# Antibody swaps against a Paenibacillus DUF5348 domain-containing protein

Target sequence: MKDKIKAALIKLEPELKRVAKLIEEGENDGIYDREDPDAQYLRSMFNVISEDLSKTRRYIRQLSAPLVAEETIYKRPDGRYGSRTSYYTSGAAIEYLFTDSWGDQVWVYSHIEHNGEDYYIVNNPKLSLEGLRVRVKRLPMWD

Starting antibody Fv, numbered sequentially along each chain: VH: EVQLQESGAELMKPGASVKISCKATGYIDDFNPIEWIKQRPGHSLEWIGEIDINNGAPYYNEKVKGKVTFTADASSNTAYMQLSSLTSEDSAVYYCARADLEADYWGQGTTLTVSS VL: DIELTQSPATLSVTPGDSVSLSCRASQSVNKDLHWYQQKSHESPRLLIKYASIRESGIPSRFSGSGSGTDFTLSINSVETEDFGVYFCQQSTGLPYTFGGGTKLDIK

In silico complex, binder last:
């Protein structure tokens, strides 16, 4: 069942891309009459939908990207977190292994940011990055 | 592809200082550090530390603090290791190394001989 | 510092034998354990990374296994070019450390 869901999402991605591109073309071509309230409503709704399509496409690409490494990260001398082969900077995507208080584990997708003193993971800002298990994926170029 | 080229063999007297270089060439578009490894004859490999060529941030193994200084020149992609107050225990081969997700790269080694 | 203990120190074998080399860590290094081969007067050569992933160009007779504290490098049907010293190294955090080595000798 999990593999069927994943395959369906991967198959759907090109259609999401096509529709997102149509919305972008309409915006760039200026098809919305500024004096028509219904045209302005459609413009607003299409832009909201386009943003959600882009987010969904990023998630599909993230979950389907090939895994190239699984490693431990630690604070490097320059203050960034990384390993012998990888490092993370502000805005970087990360998949990390979260362990709850019961010992149950889950891989979590998030991003790294910097607060002026240290790096942190956006969805769990209090989690120590020292010694954290991460996995590295090769993402395709965005189109 | 990355290549690491070290400076040539050195014959030094006790108490002197020496500076060993490691030049990285090839495709380099990341911040992976240059690592330094010591190997005395008949001994295992000893990790000395590392330096980020781009920002000059070093990390030293505690066992070599006060003996070793790392520097870097980002414009030439070259890392340097200076050893001070040389003794016979500093006689070894010194390797530089670097890794990325695709490969592990090692210099050819610099033989340092310290004799009175 | 994480201590890596390799055993045996020396292993004498005939070409064609299959062998296993052990590396034990003083604390868990997860899968951040790497195996190097060093022949006389040469730089170390990476064989296995992250416990079990063979480096590109390494013959399939080399394999690695283990996680946590106990790791094994296996060589199936040793060839004459395989003689030398084998080191394990951990990268789970700084400082990195190497094992003392296992020398693989011809019998």
């Amino acid at each position: 069942m999990k593999d069927k869901i994943k395959a369906a999402l991967i198959k759907l991605e090109p259609e999401l891309k096509r529709v997102a591109k149509l919305i972008e073309e309409g915006e760039n071509d200026g098809i919305y009459d500024r004096e028509d309230p219904d045209a302005q409503y459609l413009r607003s709704m299409f832009n909201v939908i386009s943003e959600d399509l882009s987010k969904t496409r990023r998630y599909i690409r993230q979950l389907s990207a090939p895994l190239v490494a699984e490693e431990t990260i630690y604070k490097r001398p320059d203050g960034r977190y990384g390993s012998r082969t990888s490092y993370y900077t502000s805005g970087a995507a990360i998949e990390y292994l979260f362990t709850d208080s019961w010992g149950d584990q889950v891989w979590v997708y998030s991003h790294i940011e910097h607060n002026g003193e240290d790096y942190y993971i956006v969805n769990n800002p209090k989690l120590s990055l020292e010694g954290l298990r991460v996995r590295v994926k090769r993402l395709p170029m965005w189109d | 592809e990355v290549q690491l080229q070290e400076s040539g063999a050195e014959l030094m007297k006790p108490g002197a200082s020496v500076k060993i270089s490691c030049k990285a060439t090839g495709y380099i578009d990341d911040f992976n550090p240059i690592e330094w490894i010591k190997q005395r004859p008949g001994h295992s490999l000893e990790w000395i530390g590392e330096i980020d060529i781009n920002n000059g941030a070093p990390y030293y193994n505690e066992k070599v603090k006060g003996k070793v200084t790392f520097t870097a020149d980002a414009s030439s992609n070259t890392a340097y290791m200076q050893l001070s107050s040389l003794t016979s225990e500093d006689s070894a081969v010194y390797y530089c190394a670097r890794a990325d997700l695709e490969a592990d790269y090692w210099g050819q080694g610099t033989t340092l001989t310290v004799s009175s | 510092d994480i201590e890596l203990t390799q055993s045996p120190a020396t292993l004498s074998v005939t070409p064609g034998d299959s062998v296993s080399l052990s590396c034990r860590a003083s604390q868990s290094v997860n899968k951040d354990l790497h195996w190097y081969q060093q022949k006389s007067h040469e730089s170390p050569r990476l064989l296995i990374k992250y416990a079990s992933i063979r480096e590109s160009g390494i013959p399939s007779r080399f394999s690695g296994s283990g996680s946590g504290t106990d790791f094994t490098l296996s060589i199936n049907s040793v060839e004459t070019e395989d003689f030398g010293v084998y080191f394990c190294q951990q990268s789970t955090g700084l400082p990195y450390t190497f094992g003392g080595g296992t020398k693989l000798d011809i019998k």

None of these antibodies has been made or tested, so all structures and binding outcomes are predictions.

## Heavy-chain F31S / light-chain S91R

Heavy-chain F31S / light-chain S91R underperforms the starting design in silico by a wide margin. Originally, heavy-chain Phe31 rests against target Tyr87, and light-chain Ser91 against target Arg84. The variant cannot be placed reliably on the target. Removing a ring and putting one arginine beside another are both plausible causes.

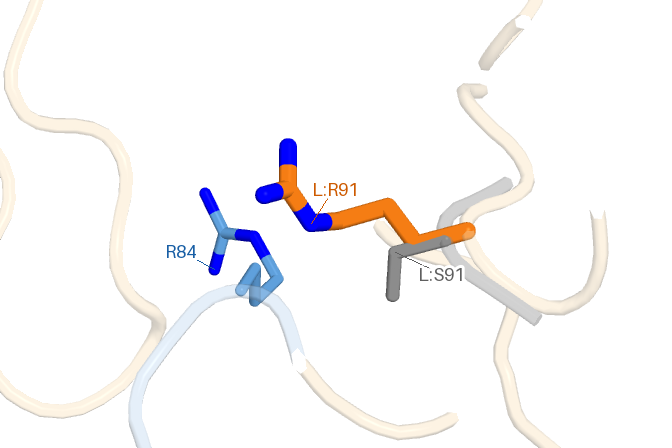
Light-chain S91R near target Arg84, overlaid on the earlier pose, with the old side chain gray, the new one orange and the target blue. Dashes in these pictures mark polar contacts in a single prediction; the text goes by what most predictions agree on, which may be fewer bonds.

## Heavy-chain A99E / light-chain H34A

Heavy-chain A99E / light-chain H34A also underperforms heavily in silico. Both original residues only graze target Arg84, with heavy-chain Ala99 also near target Thr85. Glutamate might seem a natural partner for arginine, but no dependable binding geometry emerges. There may be too little room for it, or the histidine may support the surrounding loops.

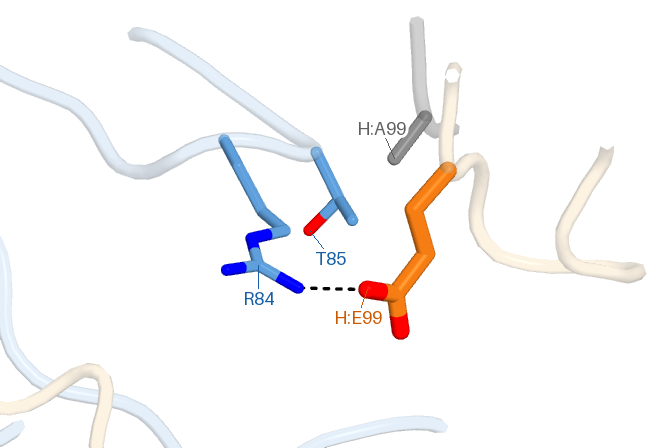
Heavy-chain A99E beside target Arg84 and Thr85.

## Light-chain D32E/T92I

With light-chain D32E/T92I, the variant greatly underperforms in silico. Light-chain Asp32 hydrogen-bonds to the backbone and side chain of target Thr72 and forms a salt bridge with target Arg133. Light-chain Thr92 also bonds to that threonine. The new contacts are uncertain, but glutamate carries its charge farther out, and isoleucine has no hydroxyl to offer.

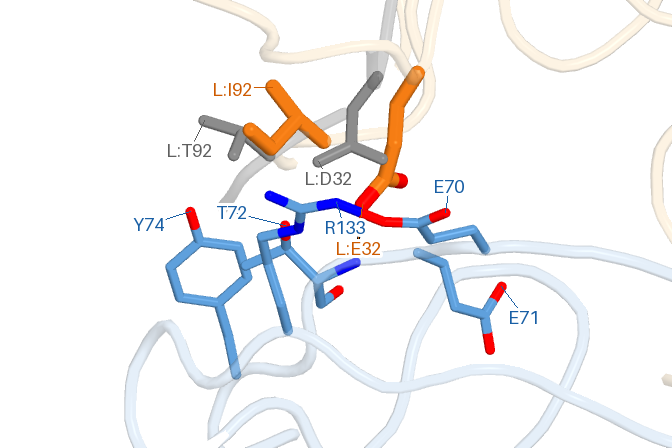
Light-chain D32E/T92I around target Thr72, Tyr74 and Arg133.

## Light-chain D32Q/G93L

Light-chain D32Q/G93L underperforms sharply in silico, and its placement is unresolved. Glutamine cannot keep the aspartate's salt bridge to target Arg133. Light-chain Gly93 only brushes target Tyr74, although leucine could crowd or reshape its loop. Either swap may be responsible.

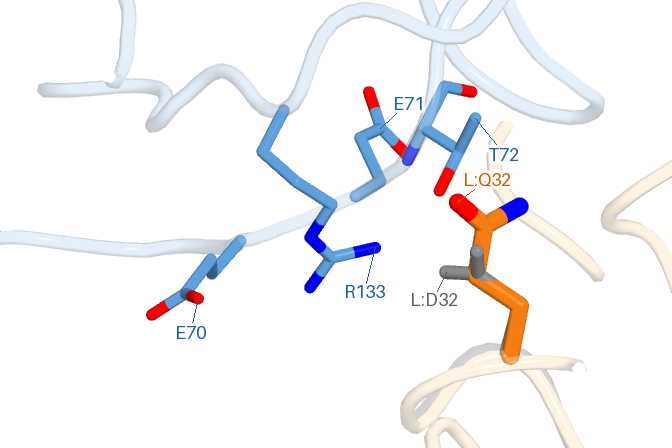
Light-chain D32Q, overlaid on the earlier pose, near target Thr72 and Arg133.

## Light-chain Y50N/S91N/T92I

The triple swap light-chain Y50N/S91N/T92I underperforms severely in silico, leaving the start as the running best. Light-chain Tyr50 lies against target Glu71 and hydrogen-bonds to it and to target Thr85, a reach asparagine probably cannot match. The other swaps alter the partners of target Arg84 and Thr72. Without a trustworthy structure, these effects cannot be separated.

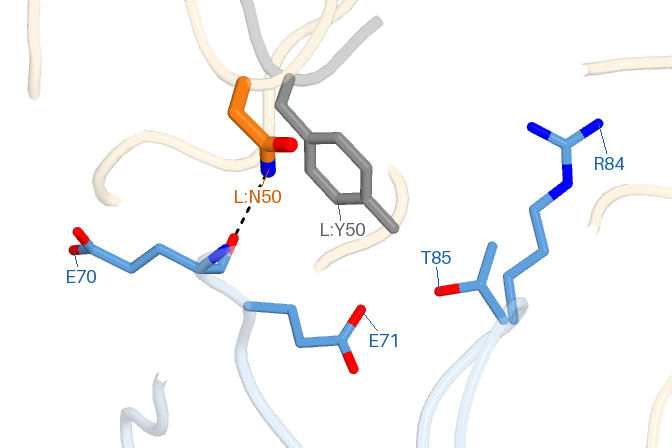
Light-chain Y50N with target Glu71, Arg84 and Thr85.

## Heavy-chain F31Y / light-chain L94Y

Heavy-chain F31Y / light-chain L94Y outperforms the start in silico and becomes the running best. Where phenylalanine met only target Tyr87, heavy-chain Tyr31 also contacts target Arg76, Thr85 and Ser86, hydrogen-bonding to Arg76 and the Ser83 backbone. Light-chain Tyr94 keeps leucine's contact with target Tyr74, extends over Arg76 and Pro77, and bonds to Arg76. Elsewhere, heavy-chain Glu35 meets target Arg84, while heavy-chain Asn32 releases target Thr85. Broader coverage probably helps, though neither tyrosine can take sole credit.

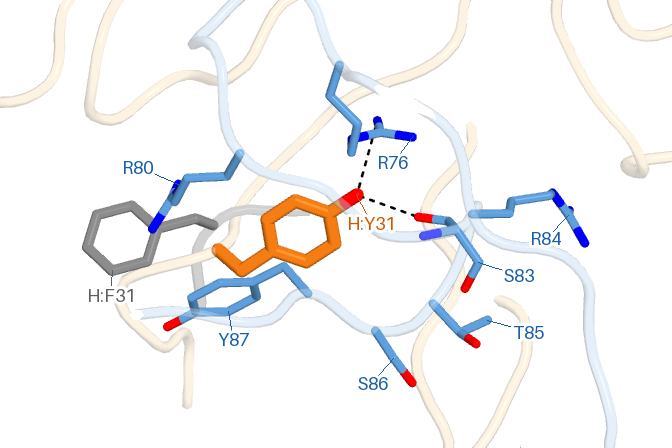
Heavy-chain F31Y among target Arg76, Ser83, Thr85, Ser86 and Tyr87.

## Light-chain N30W/Y50Q

Against the new running best, light-chain N30W/Y50Q underperforms greatly in silico. Light-chain Asn30 normally touches target Arg133, while light-chain Tyr50 covers target Ala69 and Glu71 and bonds to Glu71 and Thr85. The variant finds no convincing fit, perhaps because tryptophan is too bulky or because flexible glutamine cannot replace a flat ring.

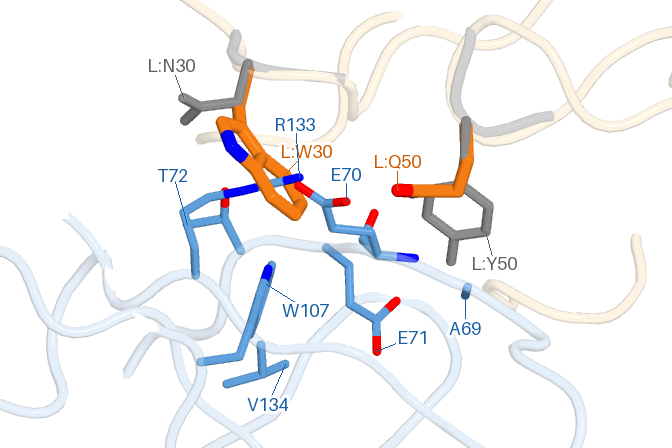
Light-chain N30W/Y50Q, overlaid on the earlier pose, near target Ala69, Glu71 and Arg133.

## Heavy-chain Y31F/P58A/A103G

Heavy-chain Y31F/P58A/A103G outperforms the running best in silico, and all three swaps carry forward. The restored Phe31 gives up tyrosine's hydroxyl, makes backbone hydrogen bonds with target Arg76 and Tyr87, and leans on Arg80 and Tyr87. Heavy-chain Asp30 and Asn32 join it at target Tyr87. Light-chain Asn30 replaces light-chain Thr92 in bonding to target Thr72, and the salt bridges to target Arg76 and Arg133 disappear.

Heavy-chain position 58 still only skims target Pro77, and heavy-chain position 103 has no lasting target contact. Those swaps may adjust loop shape, but the contacts do not settle why the variant improves.

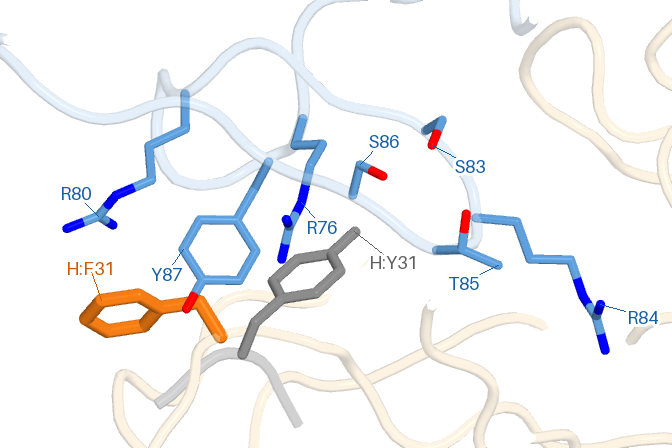
Heavy-chain Y31F with target Arg76, Arg80 and Tyr87.

## Heavy-chain F31L / light-chain Y50K

Heavy-chain F31L / light-chain Y50K underperforms by a large margin in silico. It removes the rings that meet target Arg80 and Tyr87 on one side and Ala69, Glu71 and Thr85 on the other. Lysine could in principle pair with target Glu71, yet no reliable complex is predicted, suggesting that charge does not make up for the lost aromatic surfaces.

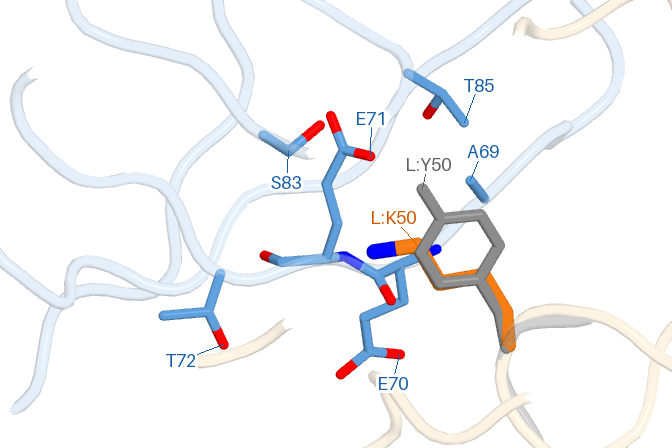
Light-chain Y50K, overlaid on the earlier pose, near target Ala69, Glu71 and Thr85.

## Heavy-chain N32G / light-chain Y94A

The variant with heavy-chain N32G / light-chain Y94A strongly underperforms in silico. Heavy-chain Gly32 loses target Tyr87, while light-chain Ala94 leaves target Pro77 and scarcely reaches Tyr74. Heavy-chain Asp30 and Phe31 shed contacts too. Salt bridges form to target Arg76, Arg80 and Arg133, but apparently cannot offset the looser fit.

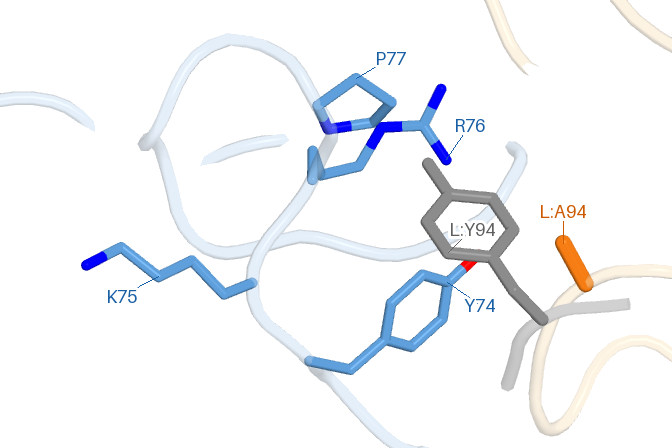
Light-chain Y94A beside target Tyr74, Arg76 and Pro77.

## Heavy-chain D29G / light-chain N30V

Heavy-chain D29G / light-chain N30V outperforms the running best in silico and takes its place. Light-chain Val30 stays against target Arg133 but loses asparagine's hydrogen bond to target Thr72. Heavy-chain position 29 has no persistent target contact before or after. Nearby, heavy-chain Phe31 trades its contact with target Arg80 and backbone bond to Arg76 for close contact with Arg76, Arg84 and Thr85. Glycine may let this loop resettle, though its effect is not isolated.

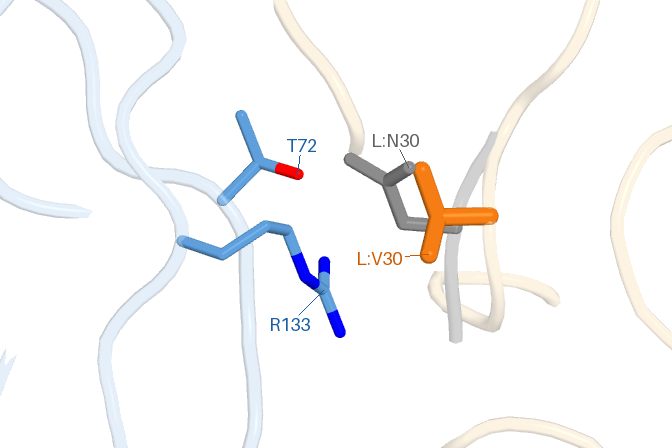
Light-chain N30V near target Thr72 and Arg133.

## Light-chain G93N/Y94M

Light-chain G93N/Y94M roughly matches the running best in silico and is not kept. Light-chain Asn93 meets target Tyr74 more fully than glycine does and hydrogen-bonds to target Glu130. Light-chain Met94 still covers target Tyr74 and Pro77 but loses the bond to Arg76. The gains and loss may cancel.

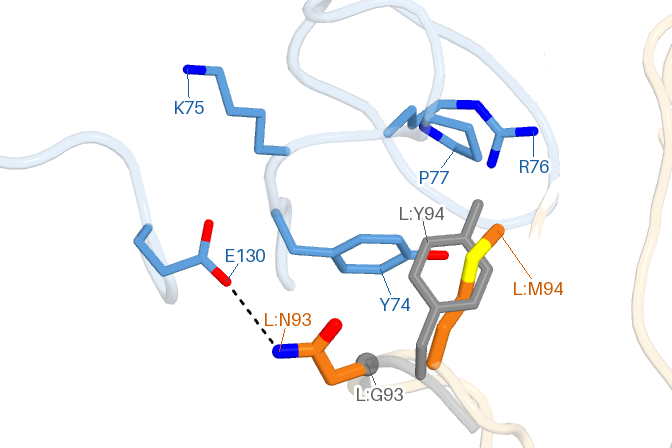
Light-chain G93N/Y94M with target Tyr74, Arg76, Pro77 and Glu130.

## Light-chain S91R/Y96N

In silico, light-chain S91R/Y96N underperforms heavily. Light-chain Arg91 touches target Arg84 as serine does, but now brings like charges together. Light-chain Tyr96 hydrogen-bonds to target Tyr74 and lies against both Tyr74 and Arg84, whereas asparagine hardly reaches either. Repulsion and lost ring contact may both contribute.

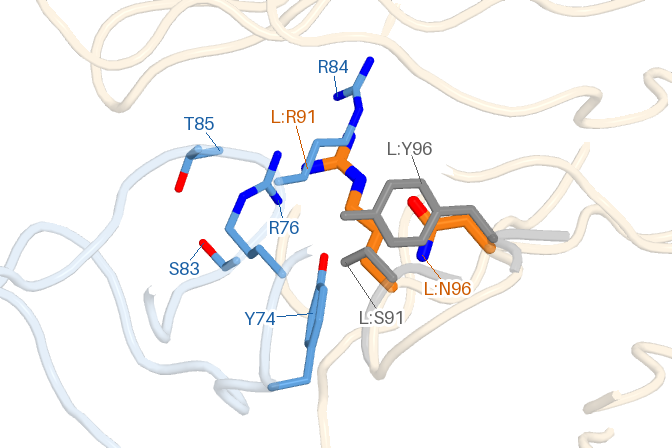
Light-chain S91R/Y96N around target Tyr74 and Arg84.

## Heavy-chain N55R / light-chain D32H

Heavy-chain N55R / light-chain D32H underperforms severely in silico, with no clear binding arrangement. Heavy-chain Asn55 hydrogen-bonds to target Asp78, and arginine may be too long there despite its complementary charge. Histidine removes the light-chain acid facing target Arg133 and may disturb the bonds to target Thr72.

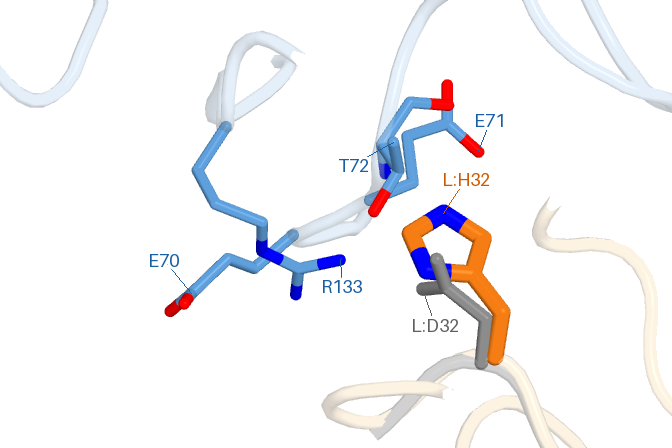
Light-chain D32H, overlaid on the earlier pose, near target Thr72 and Arg133.

## Heavy-chain Y59E / light-chain Y96K

With heavy-chain Y59E / light-chain Y96K, the variant underperforms greatly in silico. Heavy-chain Glu59 makes closer contact with target Pro77 than tyrosine does, but light-chain Lys96 largely lets go of target Tyr74 and Arg84. The salt bridge from heavy-chain Glu35 to target Arg84 also disappears. Replacing a ring with a positive charge near that arginine is the likelier cause.

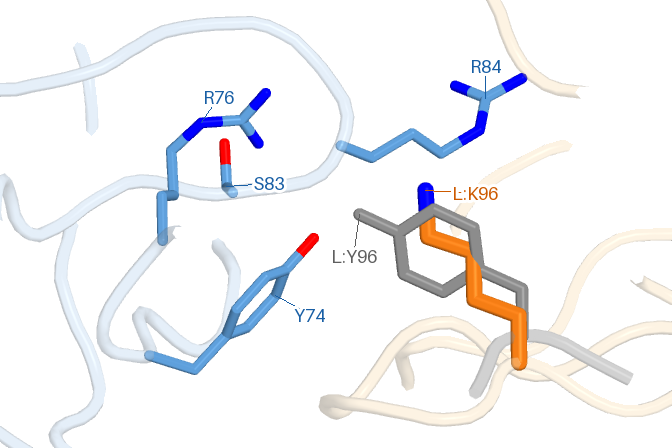
Light-chain Y96K beside target Tyr74 and Arg84.

## Heavy-chain E35S / light-chain D32E

Heavy-chain E35S / light-chain D32E underperforms in silico, plainly though less drastically. Heavy-chain Ser35 loses the salt bridge to target Arg84. Light-chain Glu32 keeps the links to target Arg133 and the Thr72 backbone, but loses the bond to that threonine's side chain and approaches the negatively charged target Glu71. Keeping a charge while lengthening its side chain may thus introduce repulsion.

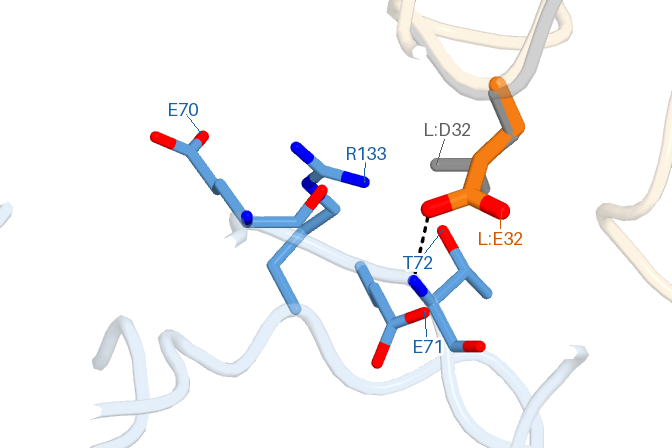
Light-chain D32E with target Glu71, Thr72 and Arg133.

## The final design and what the target wants

The overall best carries heavy-chain D29G/P58A/A103G and light-chain N30V/L94Y, and it far outperforms the start in silico.

Final sequences: VH: EVQLQESGAELMKPGASVKISCKATGYIGDFNPIEWIKQRPGHSLEWIGEIDINNGAAYYNEKVKGKVTFTADASSNTAYMQLSSLTSEDSAVYYCARADLEGDYWGQGTTLTVSS VL: DIELTQSPATLSVTPGDSVSLSCRASQSVVKDLHWYQQKSHESPRLLIKYASIRESGIPSRFSGSGSGTDFTLSINSVETEDFGVYFCQQSTGYPYTFGGGTKLDIK

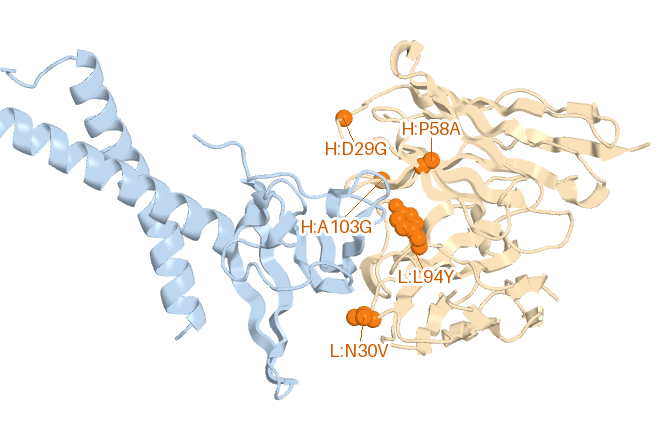
The final complex, with the target pale blue, the antibody pale orange and side chains that differ from the start as orange spheres.

Because every variant combines swaps, preferences at single positions are inferences. The predictions favor acids facing the target's arginines: heavy-chain Glu35 and Asp104 at Arg84, heavy-chain Glu50 at Arg76, heavy-chain Glu102 at Arg138, and the short light-chain Asp32 at Arg133, where it also bonds to target Thr72.

They also favor broad aromatic contacts. Heavy-chain Phe31 spans target Arg76 and Arg84 through Tyr87, and tyrosine is workable there too. Light-chain Tyr50 links target Glu71 and Thr85, while light-chain Tyr96 covers target Tyr74 and Arg84. Light-chain position 94 suits a large side chain over target Tyr74 and Pro77, either tyrosine or, alongside light-chain Asn93, methionine. Small residues at heavy-chain positions 29, 58 and 103 accompany predicted gains, perhaps through loop shape.

The predictions argue against shrinking the contact rings, placing positive charge beside target Arg84, and lengthening or neutralizing light-chain Asp32.